# Binding the exposed strands of a bacterial cupin

A site rich in glycine and other small residues poses an awkward chemical problem: much of what it offers is backbone, whose polar groups need new partners once water is displaced. This site, on a bacterial cupin type-2 domain-containing protein, combined such stretches with hydrophobic and charged side chains.

Target sequence: MTKNHFPAAEAETVDAGGGLTRKVGAYNDNLMCVEVSFETGTVAALHSHPHEQITYVVSGRFEFTVGEATYTVGPGDSLYKEPNIVHGATCLEAGVLIDMFTPHREDFL

Starting minibinder, 75 residues: SPLRRRKVREAAEIIAEKYGVEPEDQELLLYVVVEIDGIIHIIVVLRFEDPEGEEKVVGVILSEEGITVLEAVEY

A model of the two together, with the target as the first chain:
């Protein structure tokens, strides 16, 4: 039976520390969306993973590093991150991102 | 700029006191001035090696409301 509805009220909010929380939304083996909330000044450390990723900015303002480039992004902007590219962010104004992964991030479950 | 230099030094001194790392051993990664609801926030991100040899990245947020220190997180 395919699960098609992932109510926000049932999702667990995970406090990652340093002003960052995340909440897993809808997913299956191949796709996952995750809501990530940042306080002003929060730094998401540089890292990489094999999953492809899109980040969509719902609110706030962020400086992202993707590989060797940096981008200042705000509401409505999006970023594509190919597999294993080093990336990170600093939150310039508190806000919310939606991260989308393929395949899913099993480590978030 | 003179303001940038002064604020970066202020942030570096806060890190020095908190982590035991001299300002000269810290690397500036980001300096940004933002205004939120009429309040200026100065965000200074510094990288350093702590006394145990571990790399740290720390944000210092300076404003008229006070000082916030946040360690970088994985997400």
């Amino acid at each position: 039976m395919t699960k098609n509805h992932f109510p926000a009220a049932e999702a667990e909010t995970v406090d990652a520390g340093g002003g960052l929380t995340r909440k897993v939304g809808a997913y299956n083996d191949n796709l996952m969306c995750v809501e990530v909330s940042f306080e002003t000044g929060t730094v998401a450390a540089l890292h990489s993973h094999p999953h492809e990723q899109i980040t969509y900015v719902v609110s706030g303002r962020f400086e992202f590093t993707v590989g060797e480039a940096t981008y200042t992004v705000g509401p409505g902007d999006s970023l594509y991150k190919e597999p294993n590219i080093v990336h990170g962010a600093t939150c310039l104004e508190a806000g919310v991102l939606i991260d989308m992964f393929t395949p899913h991030r099993e480590d978030f479950l | 700029s003179p303001l940038r230099r002064r604020k970066v030094r202020e942030a570096a001194e806060i890190i020095a006191e908190k982590y035991g790392v001299e300002p000269e051993d810290q690397e500036l990664l980001l300096y940004v001035v933002v205004e939120i609801d009429g309040i200026i926030h100065i965000i200074v991100v510094l990288r350093f090696e702590d006394p145990e040899g571990e790399e740290k990245v720390v944000g210092v947020i300076l404003s008229e409301e006070g000082i916030t220190v946040l360690e970088a997180v994985e997400y």

All structures and effects on binding below were computed, not measured.

At the start, binder strand 1 lay against target T40, T90, L92 and E93, while strands 2 and 3 covered the area around target G41 and V43. Strand 4 met target G18, and the C-terminal loop ran along target V43 to A45. Each step mutated the parent sequence, meaning the best binder up to that point.

## The C-terminal loop and the binder's sheet

Step 1 combined A72Y and V73F, and the takeaway was that predicted binding deteriorated sharply. In the parent's loop, A72 rested on target V43 and A45, while V73 paired its backbone with those residues and touched target G17, G18 and L20. The variant could not be placed reliably, perhaps because so close an approach left no room for two aromatic rings.

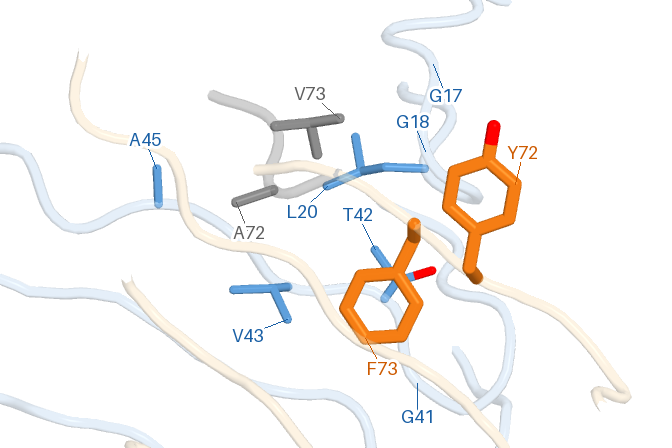
A72Y and V73F laid onto the parent's pose near target G17, L20, V43 and A45, with old side chains gray, new ones orange and target residues blue. These views use one predicted model apiece and draw its polar contacts as dashes; the text counts only contacts that most of the models share.

Step 2 set L29E, L46F and L70N against the parent, and the prediction came out better. On strand 4, N70 traded packing on target G18 for a hydrogen bond to the target G41 backbone. Binder E29 reached target L46, while binder F46 made no lasting contact. Strand 1 also exchanged target T90 and L92 for E63 and T72. No single mutation could be credited, and all three were carried forward.

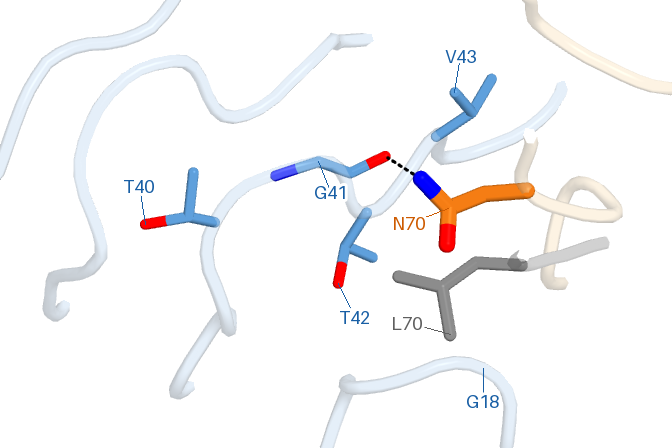
L70N beside target G18, G41 and T42.

Taken as a whole, the step 3 variant, L30K, G59S and N70L, was predicted to bind far more tightly than its parent. On strand 1, L30 had only grazed target T65, whereas K30 formed a salt bridge with target E63 and leaned on T90. On strand 3, S59 hydrogen-bonded to the target G41 backbone, where glycine had merely brushed target V43. The restored L70 covered target G18 and T42. Serine plausibly took over the polar job of N70, letting the binder have both the bond and the packing. This became the parent sequence.

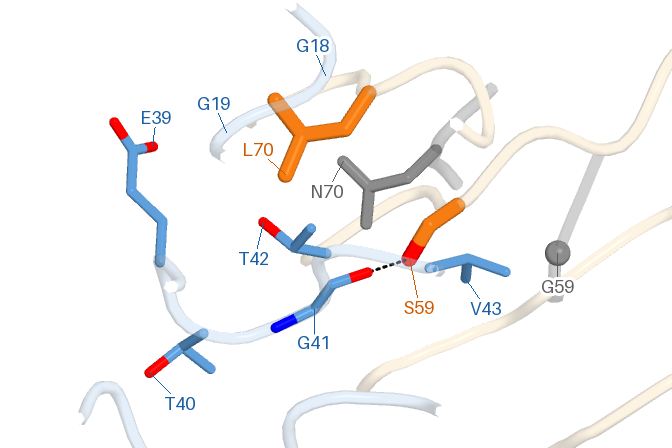
G59S and N70L near target G18, G41, T42 and V43.

## Strand 4 and the target's glycine-rich turn

Let's talk about step 4, L70I and E74P, which hurt modelled binding. Binder I70 kept target G18 but lost T42. In the loop, P74 gave up a marginal contact with target A45, and neighbouring Y75 shifted its packing from target F38 to H47. Either the changed branching or proline's constraint on the backbone could have been responsible.

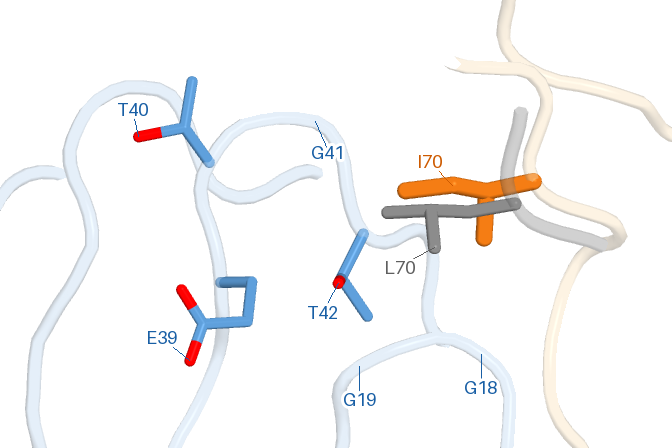
L70I beside target G18 and T42.

For S59V, L70V and E74M in step 5, the upshot was a steep fall in predicted binding. Binder V59 touched target V43 but had no hydroxyl to offer G41, and the shorter V70 lost steady contact with the target. M74 gained packing against target A45, apparently too little to compensate.

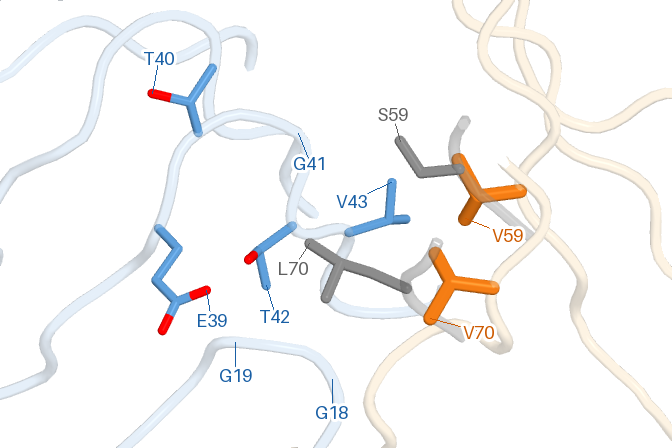
S59V and L70V near target G18, G41, T42 and V43.

Step 6 compared V34I, I36L and L70S with the parent, and the computed result was far worse. On strand 1, I34 settled against target L92 and L36 retained target E93. Binder S70 hydrogen-bonded to the target G18 backbone, in place of leucine's packing on G18 and T42. The lost nonpolar cover may have mattered, though the strand 1 mutations could also have contributed.

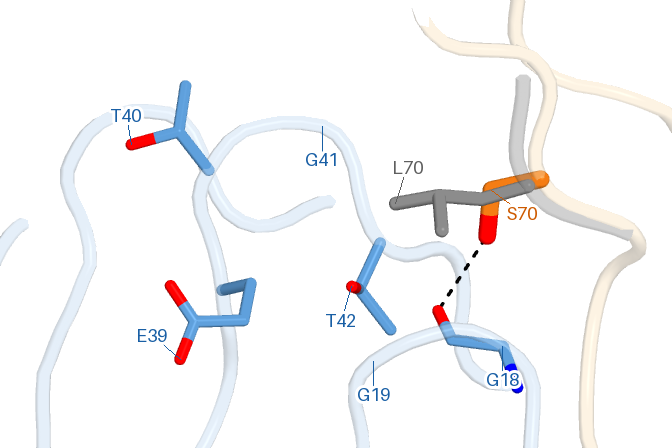
L70S beside target G18, G19 and T42.

## The loop and the strands behind it

As a set, I43V, A72S and V73M in step 7 were expected to leave binding much weaker. In the parent, I43 on strand 2 spanned target T40, G41 and L92, A72 met target V43, and V73 fitted against target A16, G17 and L20. No trustworthy complex emerged, so disruption of these close nonpolar fits was only a likely explanation.

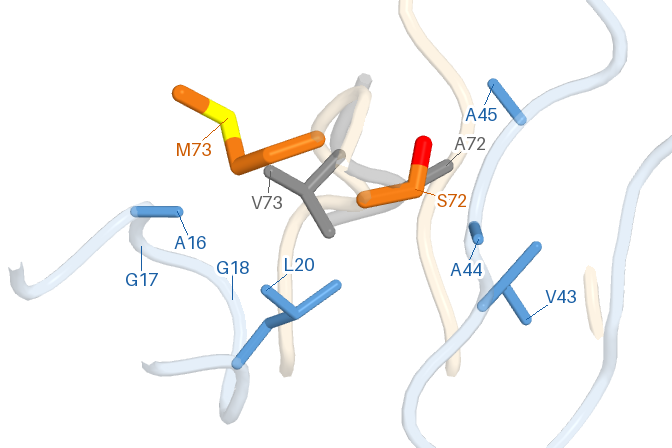
A72S and V73M near target A16, G17, L20 and V43.

Consider step 8, K30L and A72P, which badly hurt predicted binding and left the binder's placement uncertain. Leucine could not reproduce the lysine's salt bridge to target E63. Proline, replacing the alanine on target V43, may also have distorted the loop just before its backbone pairing.

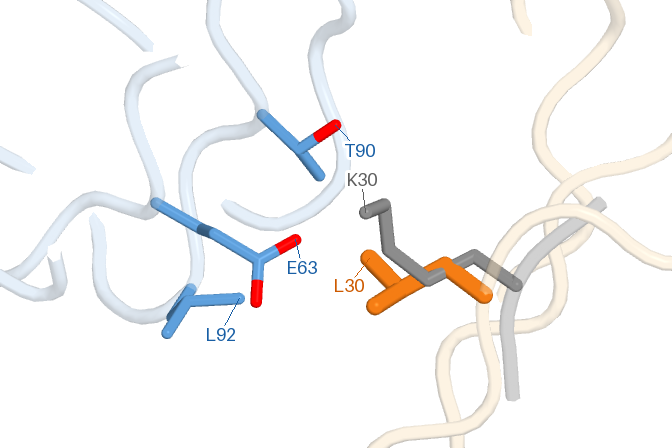
K30L beside target E63, T90 and L92.

The verdict on I61Y and A72Y in step 9 was that modelled binding deteriorated greatly. Binder I61, on strand 3, had rested on target G41, and A72 on target V43. As in the earlier variant containing A72Y, no convincing arrangement was found. That suggested crowding at position 72, although the mutation was never tested alone.

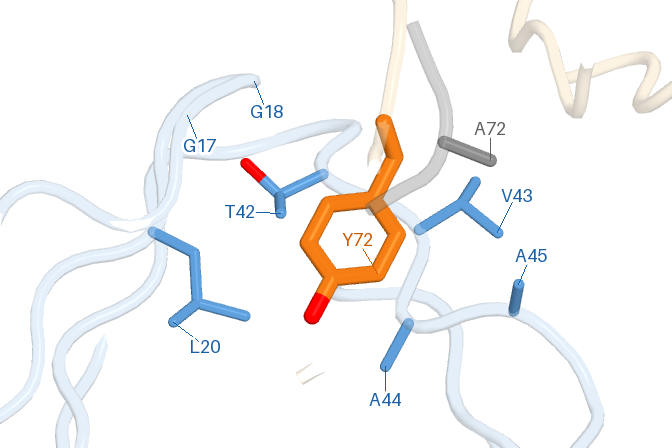
A72Y near target G18, V43 and A45.

Step 10 put I36H, S59N and E74V up against the parent, with a far worse prediction and no dependable binding geometry. Binder I36 had lain against target E93, while E74 hardly reached target A45. Asparagine can form hydrogen bonds, but its extra length may have suited the target G41 backbone less well than serine did.

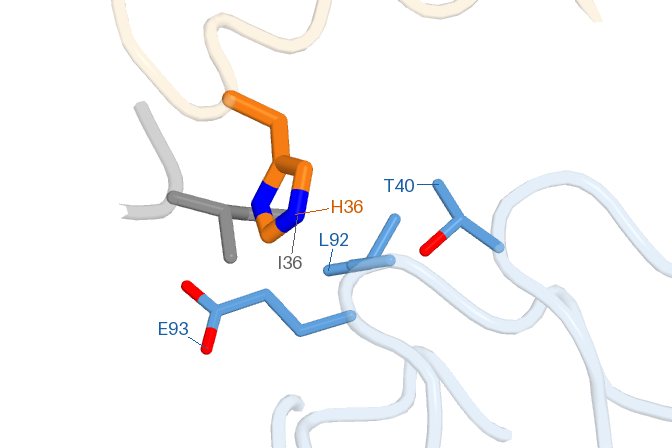
I36H beside target T40, L92 and E93.

Taken together, S59D and E71K in step 11 gave a variant expected to bind far less tightly, and its position on the target was unresolved. Binder E71, on strand 4, had only skimmed target G18. If S59 donated its hydrogen bond to the target G41 carbonyl, a charged aspartate could not have done the same.

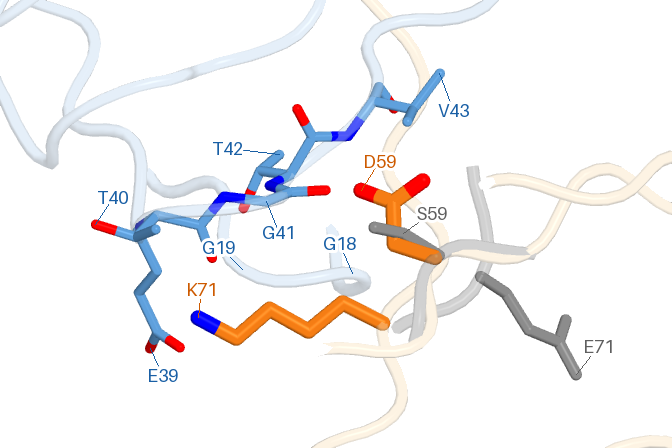
S59D and E71K laid onto the parent's pose near target G18, G41 and V43.

## Where strand 4 runs into the loop

Turning to step 12, L70V, E71R and E74N severely hurt computed binding. Binder V70 touched target G18 without leucine's reach to T42, while R71 and N74 stayed as peripheral as their predecessors. Binder A72 and V73 even gained packing on target A45 and G18, respectively. The contacts did not explain so large a drop.

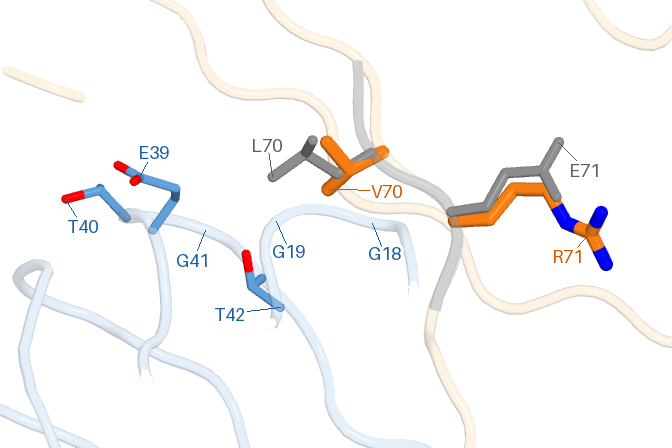
L70V and E71R near target G18, G19 and T42.

The takeaway for I43N, L70T and V73K in step 13 was much poorer predicted binding, with no credible docked structure. All three replaced hydrophobic contact residues with polar or charged ones. Burying asparagine near target L92, or lysine near target L20, would probably have carried a desolvation cost.

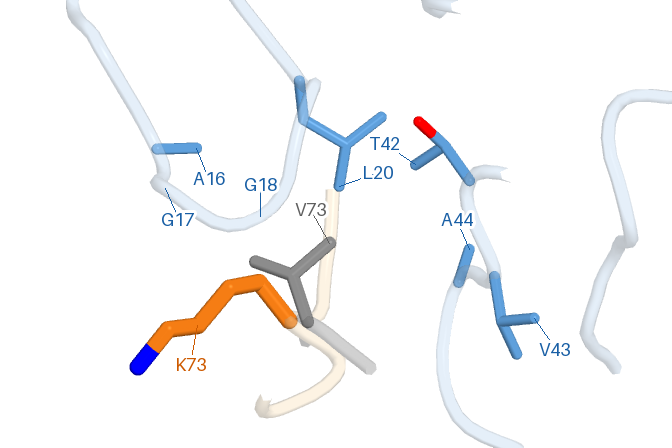
V73K beside target A16, G17 and L20.

Step 14 weighed E35H and V73G against the parent, and the prediction was worse. Binder position 35, on strand 1, remained at the fringe of target E93. G73 kept the backbone bonds to target V43 and A45 but lost valine's packing on A16, G17 and L20. Binder Y75 lost target L20 and swapped its hydrogen bond to H47 for packing, while E74 gained a backbone bond to target A16. Backbone pairing alone seemed unable to replace the side chain.

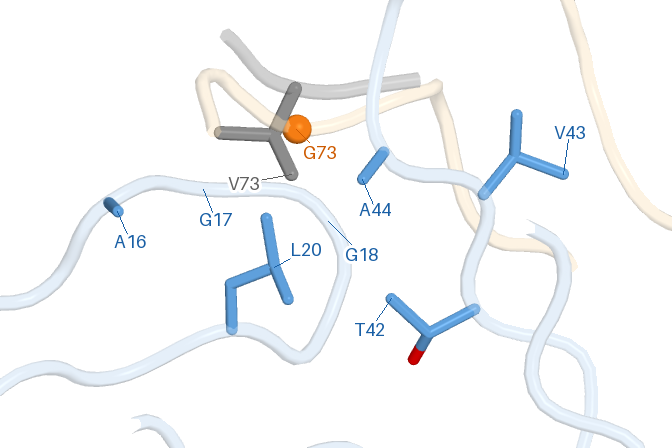
V73G near target A16, G17, L20 and V43.

## The sheet over target T40, G41 and L92

As a pair, I61V and E74S in step 15 were predicted to tighten binding. The smaller binder V61 touched target T40 instead of G41, and L70 moved from target T42 to G41 while keeping G18. S74 had no persistent partner. Trimming position 61 may have let leucine settle differently, but removing the charge at 74 could also have helped. Both mutations entered the parent sequence.

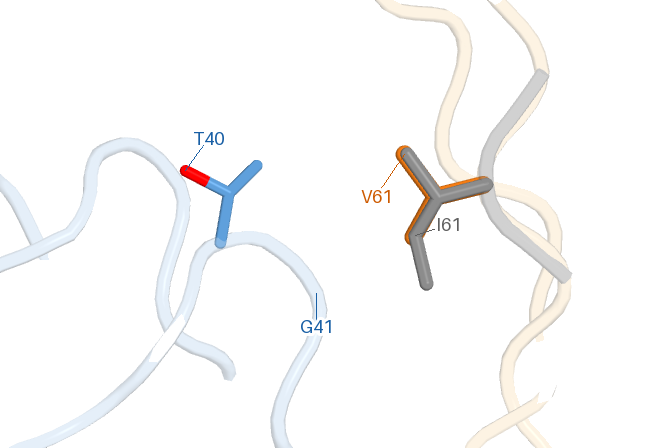
I61V beside target T40 and G41.

Let's look at step 16, K30W and V61K, which greatly hurt modelled binding and yielded no reliable complex. Tryptophan removed the charge that had paired with target E63, and lysine put a long, charged chain where valine had met target T40. Either could have unsettled the interface.

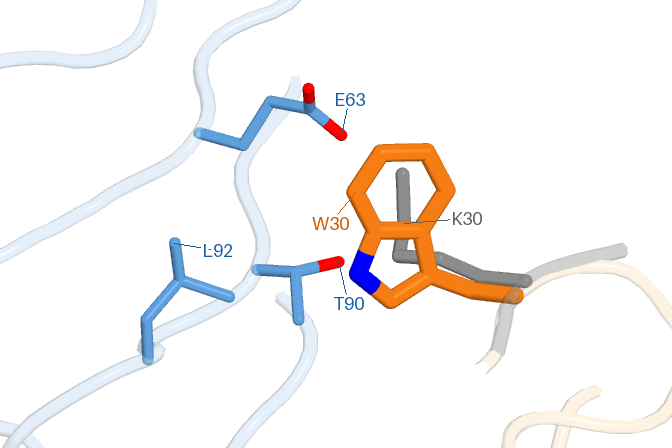
K30W beside target E63, T90 and L92.

With K30N, I43L and S59L in step 17, the bottom line was a large loss of predicted binding. The binder found no well-defined placement. N30 lacked the charge for target E63, L59 lacked the hydroxyl for target G41, and L43 reshaped a side chain that had fitted against target G41 and L92. Losing both polar links was a plausible cause.

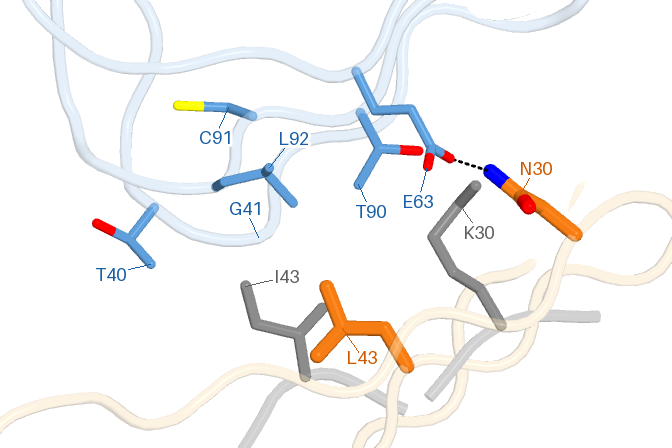
K30N and I43L near target G41, E63, T90 and L92.

Step 18 matched V34P, I36E and L70P against the parent, and the computed outcome was far worse. Binder P34 touched target L92, but V32 lost it. E36 kept only target E93, bringing like charges together, and P70 kept only target G18. Prolines in two strands probably also weakened the binder's sheet, since proline has no backbone NH to donate.

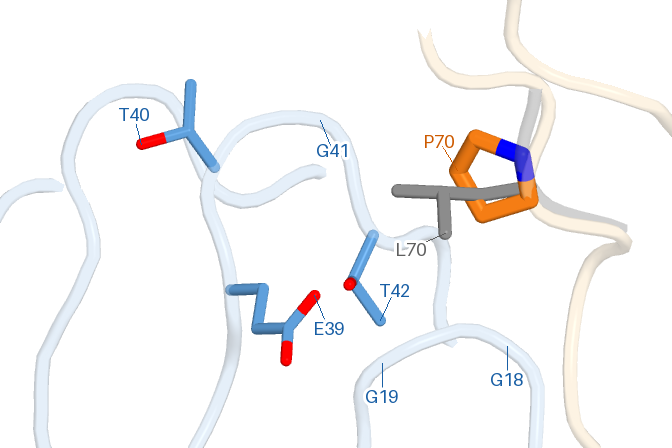
L70P beside target G18, G41 and T42.

## What this surface wants from a binder

The best design overall came from step 15 and was predicted to bind far better than the start. It carried L29E, L30K, L46F, G59S, V73 unchanged, and the later pair I61V and E74S.

Final sequence: SPLRRRKVREAAEIIAEKYGVEPEDQELEKYVVVEIDGIIHIIVVFRFEDPEGEEKVVSVVLSEEGITVLEAVSY

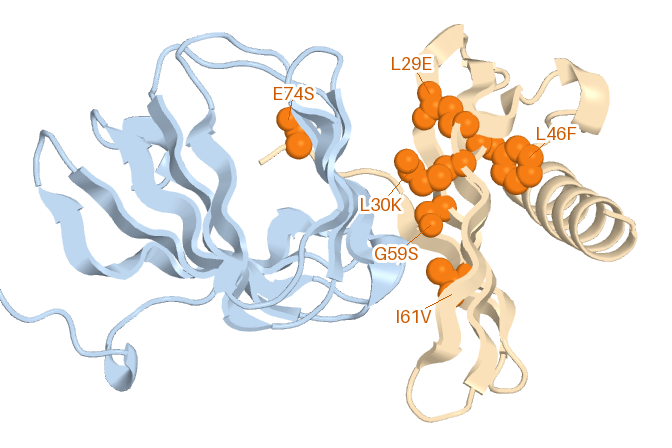
The whole final complex, with the target pale blue, the binder pale orange and side chains that differ from the start as orange spheres.

Because mutations always came in groups, the preference at any one position was an inference. The predictions favored two polar anchors on the binder's sheet: a lysine at 30 for target E63, and a small hydroxyl side chain at 59 for the target G41 backbone. Around these they favored aliphatic residues, with binder V32 and I43 on target L92, I36 and V61 on target T40, V45 on target V43, and L70 across target G18 and G41.

In the loop, they favored a small A72 and a compact, hydrophobic V73, which packed against target G17 and L20 while pairing its backbone with V43 and A45. Binder Y75 was never varied, but it sat among target L20, V36, F38 and A44 and hydrogen-bonded to H47 and D99.

The predictions went against variants that removed either polar anchor, added bulk at binder 72 or 73, stripped the side chain from 73, put charges at 36, 61 or 73, or introduced proline into the contacting strands or loop.